# Reshaping a minibinder against 5-carboxymethyl-2-hydroxymuconate isomerase

The target is 5-carboxymethyl-2-hydroxymuconate isomerase from Gammaproteobacteria. The site spans two helical stretches, where alanines and valines lie among charged residues.

Target sequence: MPHFIIDCSKHLLALRAENEVLRKIHTVAVASGLFDEGDIKVRLRPQAGGLVGGRQSSFIHVFAHIMQGRSMGQRRRLSTAVVAALAALFPDLPRIAMNITEFERATYVNRSMIGFESWPSSIGGTHDTE

Starting 78-residue binder: GDFERLKKAAKNGGFSLTLEDFLIIMRALLIDAARDEYDPDDPDYKKKKKKKKKKKDDDDVIEAYAFAFRLLLFALLA

Predicted structure:
């Protein structure tokens, strides 16, 4: 359920491969101990352009969405570690930031909660292990 | 037990962290932990001040060390 959405200037991906960025953030998220690894989703959203203070400039912002119930300290350390990891990847990029928003547990639903985690091509009461 | 499990997961190629990354992250975590900023508009600051601060500070330290330890382990095994 945690999502790490890395909104970044496209040109930065000429400096670091996409998979390198994705795997490093995934590793930090796992190390935090806040999530089951299989639930962690990390993705890049490269942007062709962007303005900072009205001027064309490069930046990274991570929009993280996680389930409610983590403390402020846990969330703060997670943001700090992710921003630091990105700063290590892009040492000449001053504009790196992250924020965390929380899912409300009462309104969060995924496929496994409704009993359709994985079905074969046929639907019914008969088990089919394909 | 846990060390061998984490070691095997790191070797299987899902993780990426260097020792340099660990040092940079650790420095950032230490600087942030030493921050003693008063912000009266921060709702978490007011809640933290009303709770038993010493017990919460101990839990925060333990969790920060656990995070740092896992980061170090991944950096050494990756």

All structures and outcomes here come from computational prediction of the interface, not from measurement.

## E37→N

Binder loop residue E37 has no steady target contact. Does E37→N affect binding? It doesn't appear to in the prediction, so E37 stays. Asparagine hydrogen-bonds to target R76 without evident benefit.

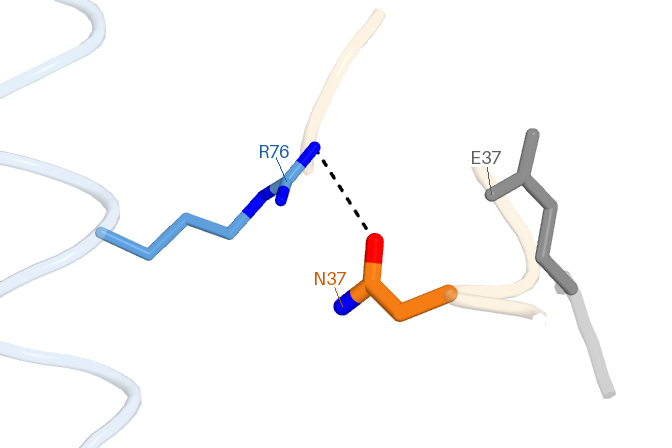
E37→N beside target R76, with the old side chain gray, the new orange and the target's residues blue. In every panel, a dashed line is a polar contact in that particular model; the description keeps to bonds found in a majority of the models.

## D60→V, F67→Y, F74→E

In binder helix 3, D60 pairs with target R77, F67 contacts target A31, S32, R77 and A81, and F74 covers target T27, V30 and A31. Do these mutations impair binding? Yes, predicted binding falls sharply.

Y67 hydrogen-bonds to target V28's backbone, but V60 loses the salt bridge and E74 puts charge against nonpolar residues, both plausibly costly.

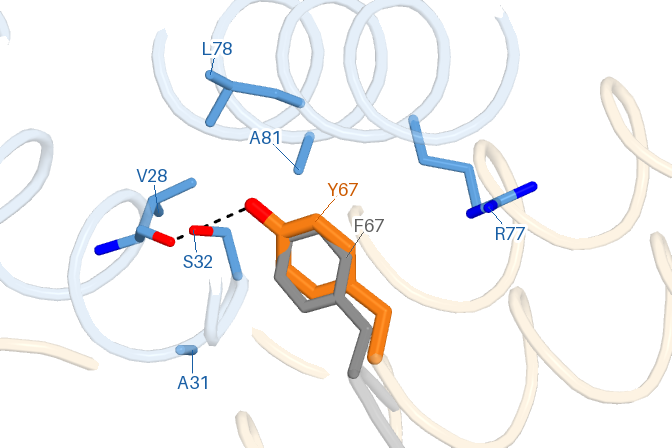
F67→Y among target V28, A31, S32, R77, L78 and A81.

## L17→Q, I25→R, A28→M

Binder I25, in helix 2, rests on target A81, A84 and A85, while nearby A28 and loop residue L17 only graze the target. What is the net effect of replacing all three? A large predicted loss.

No reliable pose emerges, so the new contacts are unknown. Arginine may be too long and charged for the alanine patch.

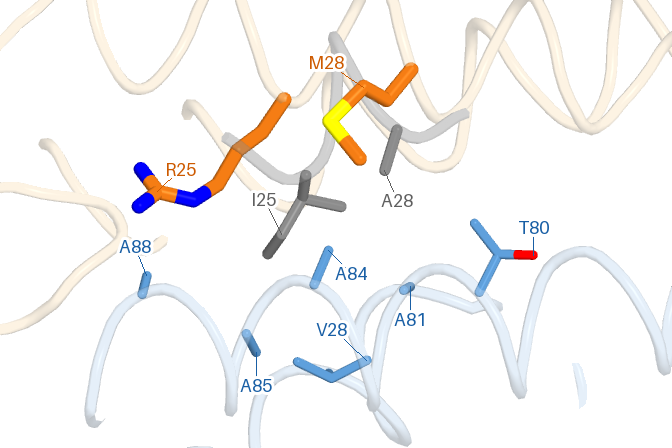
I25→R and A28→M with target V28, T80, A81, A84, A85 and A88.

## A9→V

Binder A9, in helix 1, lacks a stable target contact. Would skipping A9→V mean missing a better binder? No, it is expected to bind about the same. Valine finds no partner either.

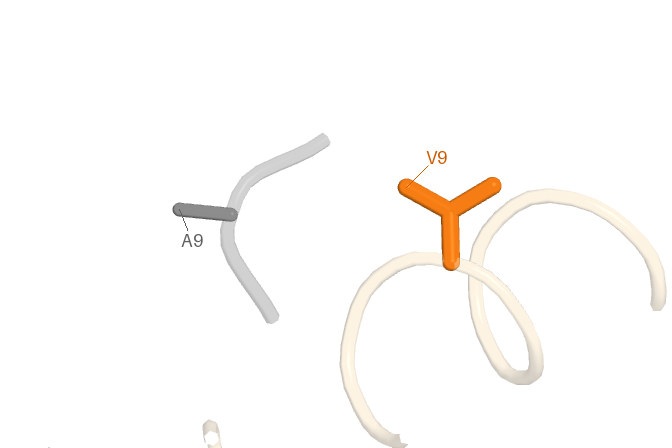
A9→V, with the old binder overlaid on the new pose and no target residue close enough to draw.

## G14→W, D21→S, I24→Y

Binder loop residue G14 skims the target. In helix 2, D21 pairs with target K24, and I24 contacts target A84 and A88. Is this variant worse than the best design so far? Yes, far worse in the model.

W14 still only skims, S21 trades the salt bridge for a hydrogen bond, and Y24 loses target A84. Either loss could contribute.

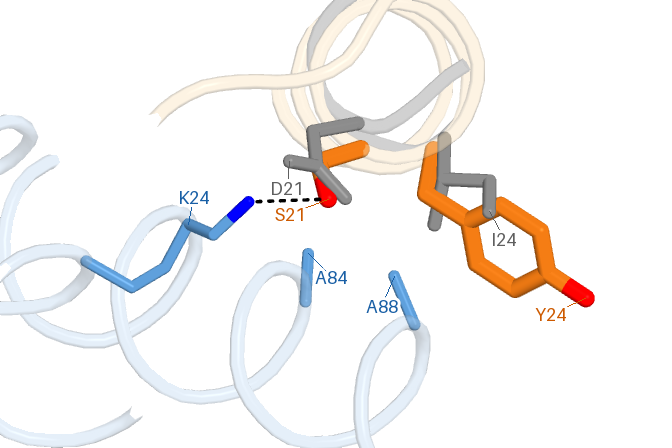
D21→S and I24→Y with target K24, A84 and A88.

## S16→K, L17→S, D32→E

In the binder's loop, S16 makes a backbone hydrogen bond to target T27, which L17 brushes. Helix 2's D32 pairs with target R76. What is these mutations' effect on binding? Strongly negative, as modelled.

E32 keeps the salt bridge, but K16 and S17 disengage and binder F15 loses packing, which points to the loop as the likely cause.

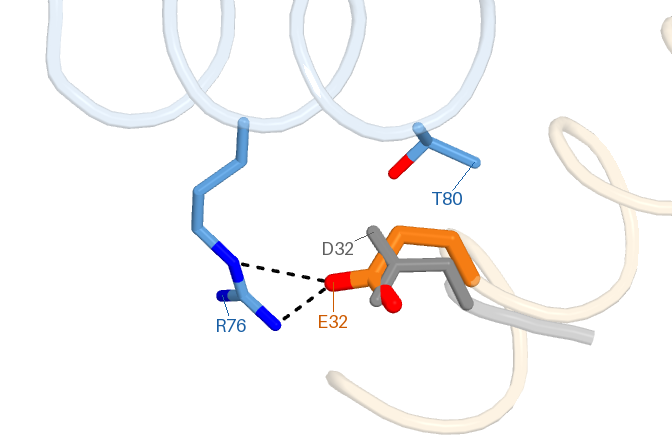
D32→E beside target R76 and T80.

## K46→E

Binder K46, in helix 3, has no lasting target contact. Does reversing its charge affect binding? Apparently not: the prediction hardly moves, probably because glutamate also stays out of the interface.

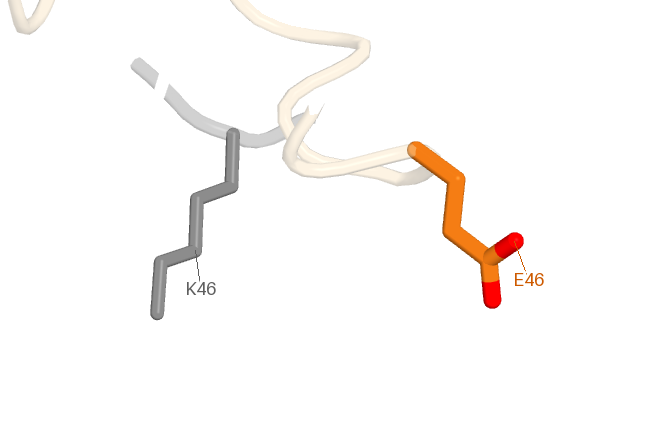
K46→E, with the old binder overlaid on the new pose and no target residue within drawing range.

## L17→Y, R35→F, F74→T

Binder L17 grazes the target, loop residue R35 lies near like-charged target R76, and F74 covers target T27, V30 and A31. Is binding impaired in this variant? Yes, according to the prediction.

Y17 hydrogen-bonds to target K24's backbone and F35 removes the like charge. However, T74 loses target A31 and binder F15 again loses packing, which may outweigh those gains.

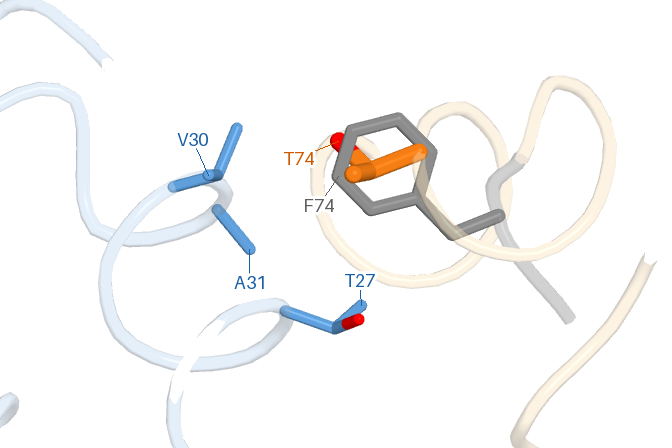
F74→T with target T27, V30 and A31.

## N12→R, K52→R, F74→I

Binder N12 (helix 1) and K52 (helix 3) lack steady contacts, whereas F74 lies across target T27, V30 and A31. What is the net effect of these mutations? A gain in predicted binding, and all three are carried forward.

R12 brushes target E37, R52 stays free, and I74 keeps target T27 and A31. Binder F67 gains target V28, while binder E63 leaves target Q74 and packs against target R77. Compact, nonpolar isoleucine may seat helix 3 better, though no variant isolates it.

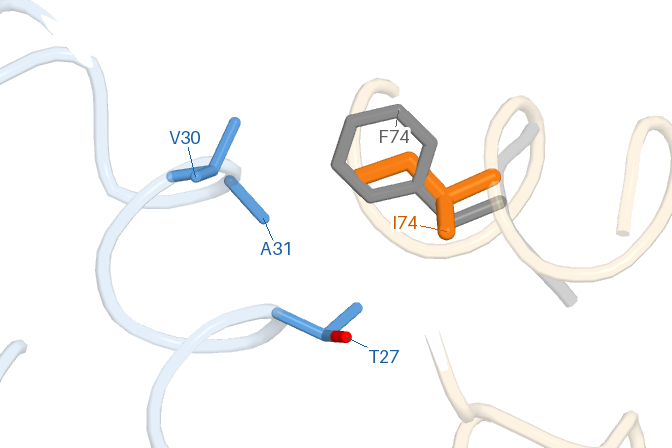
F74→I with target T27, V30 and A31.

## R12→Q

Binder R12 lightly touches target E37. Would omitting R12→Q overlook a better binder? No, modelled binding is similar, and R12 stays. Glutamine loses the contact, suggesting it matters little here.

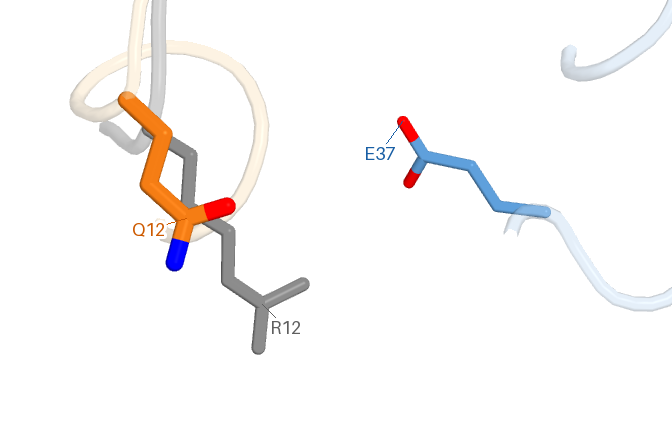
R12→Q near target E37.

## S16→F, A28→L, F67→L

Binder S16 contacts target R23 and T27, A28 grazes target T80 and A84, and F67 spans both target stretches. Is this variant worse than the best design so far? Yes, it is predicted to be.

F16 and L28 add packing, but L67 loses target V28, S32 and A81. Leucine probably lacks the ring's reach.

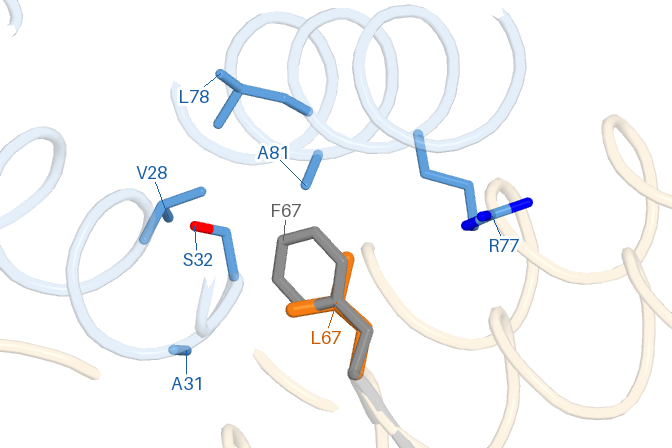
F67→L among target V28, A31, S32, R77, L78 and A81.

## A75→L

Binder A75, in helix 3, makes no consistent target contact. What is the effect of A75→L? Positive, by prediction, so it is carried forward. Leucine makes no steady contact either, leaving the gain unexplained.

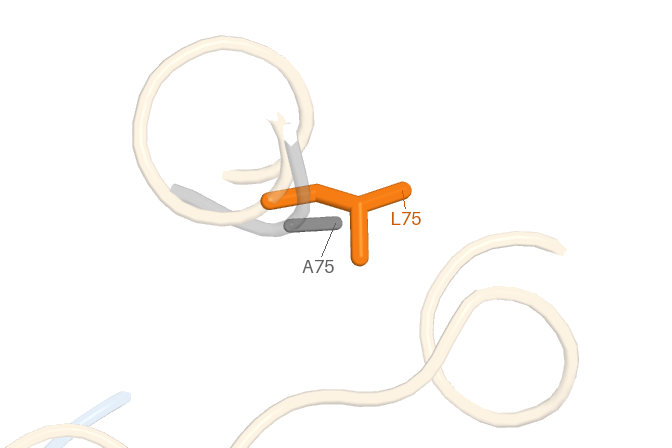
A75→L, with no target residue near enough to draw.

## D21→W, I24→W, R70→S

Binder D21 pairs with target K24, I24 contacts target A84 and A88, and helix 3's R70 hydrogen-bonds to the backbone of target A31 and S32. Does replacing them affect binding? It seems to: computed binding weakens.

The tryptophans reach target A87 and L89 between them, but the pose shifts and binder F15 loses packing. The added bulk apparently cannot repay the lost D21 salt bridge and R70 hydrogen bonds.

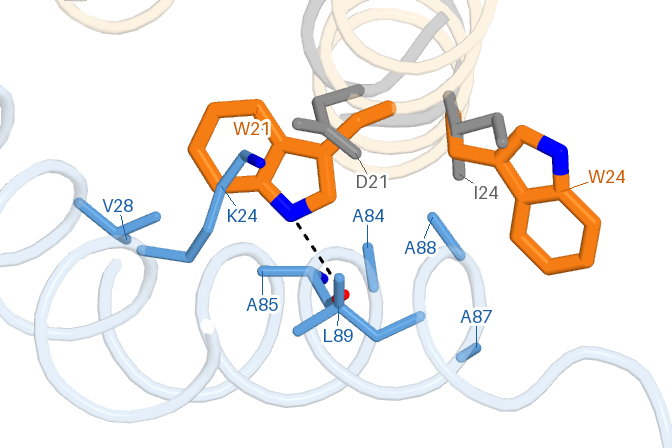
D21→W and I24→W with target K24, V28, A84, A85, A87, A88 and L89.

## A9→N, I25→A, I74→L

Binder A9 now brushes target E37, I25 covers the alanine patch, and I74 contacts target T27 and A31. Do these mutations impair binding? Yes, in the model they do.

N9 hydrogen-bonds to target E37 and L74 adds target V30, but A25 only grazes target A84. Uncovering the patch is the likeliest cost.

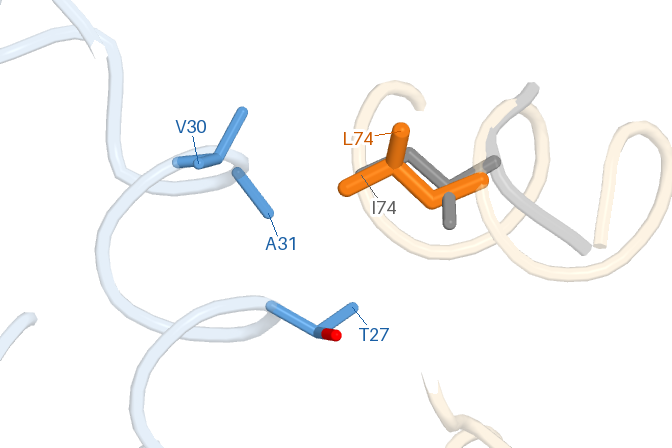
I74→L with target T27, V30 and A31.

## I25→S, R35→E, L71→M

Binder I25 sits on the alanine patch, R35 near target R76, and helix 3's L71 against target A31. What is this variant's net effect? A large loss in predicted binding.

E35 finds no partner, while S25 and M71 keep only glancing contacts. Poorer nonpolar packing probably outweighs binder S16's new hydrogen bonds to target K24.

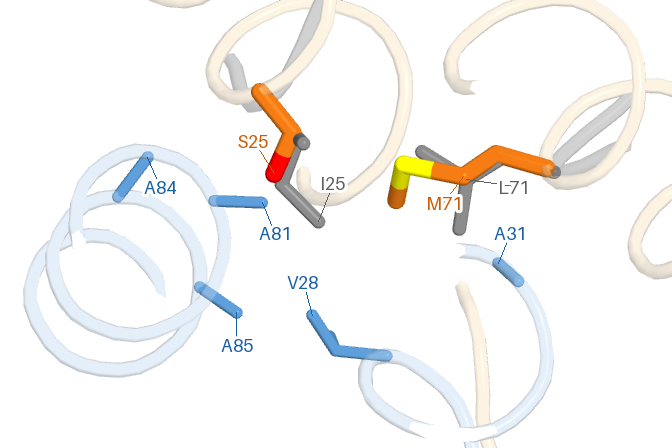
I25→S and L71→M with target V28, A31, A81, A84 and A85.

## T18→A, E63→D, L71→A

Binder loop residue T18 skims target K24, E63 lies against target R77, and L71 against target A31. Would dropping this variant forfeit a better binder? No, expected binding declines steeply.

A18 still skims and D63 forms a salt bridge with target R77, but A71 scarcely reaches target A31. This again suggests that leucine's fit matters.

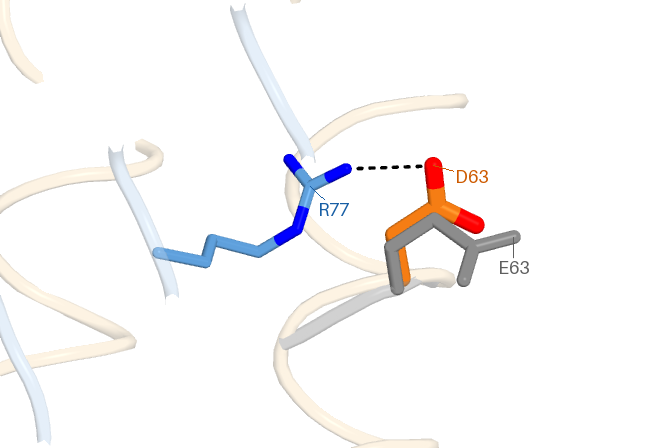
E63→D beside target R77.

## L6→D, F15→R, R70→F

Binder L6, in helix 1, grazes target V30, loop residue F15 covers target H26, T27 and V30, and R70 bonds to the target backbone. Is this variant worse than the best design so far? Yes, predicted binding is weaker.

D6 disengages, R15 takes over binder R12's salt bridge to target E37, and F70 merely rests on target A31. Lost ring packing and hydrogen bonds probably both count.

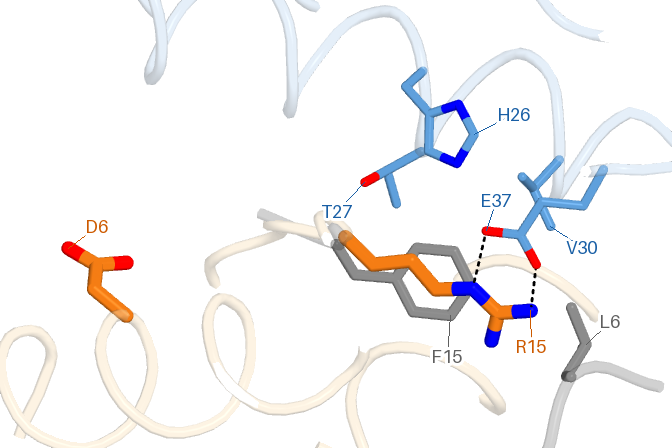
F15→R and L6→D with target H26, T27, V30 and E37.

## E37→N

Binder E37 still has no steady target contact. What is the effect of E37→N in this background? Neutral, as computed, so E37 stays. This time asparagine forms no stable contact, even with target R76.

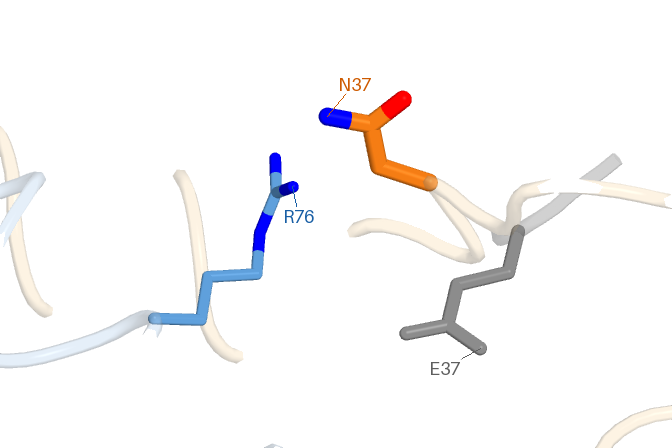
E37→N near target R76.

## The design with N12→R, K52→R, F74→I and A75→L

The best design overall carries these four mutations. It has a confidently modelled interface and is predicted to bind better than the start.

Final sequence: GDFERLKKAAKRGGFSLTLEDFLIIMRALLIDAARDEYDPDDPDYKKKKKKRKKKKDDDDVIEAYAFAFRLLLILLLA

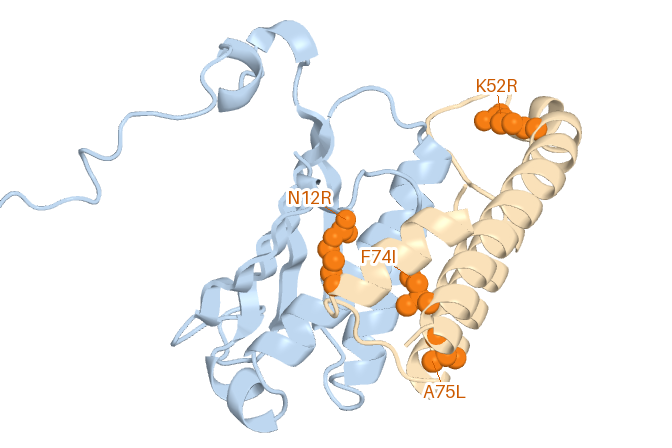
The final complex, with the target pale blue, the binder pale orange and side chains that differ from the start as orange spheres.

## What this target wants from a binder

The predictions favor close nonpolar cover of the target's small side chains: binder I24 and I25 on the alanine patch, L71 and I74 around target A31, and an aromatic F67 spanning both stretches. They also favor a seated binder loop, with F15's ring on target H26, T27 and V30 and S16 bonded to target T27.

Around this core, the favored design pairs binder D21, D32 and D60 with target K24, R76 and R77 respectively, while binder R70 hydrogen-bonds to the target backbone. Leucine at binder position 75 helps for reasons the contacts do not reveal.

The predictions disfavor variants that put charged, polar or very small side chains in the nonpolar core, loosen the loop, or trade polar anchors for bulk. Every losing variant combines several mutations, so these preferences for single positions remain inferences.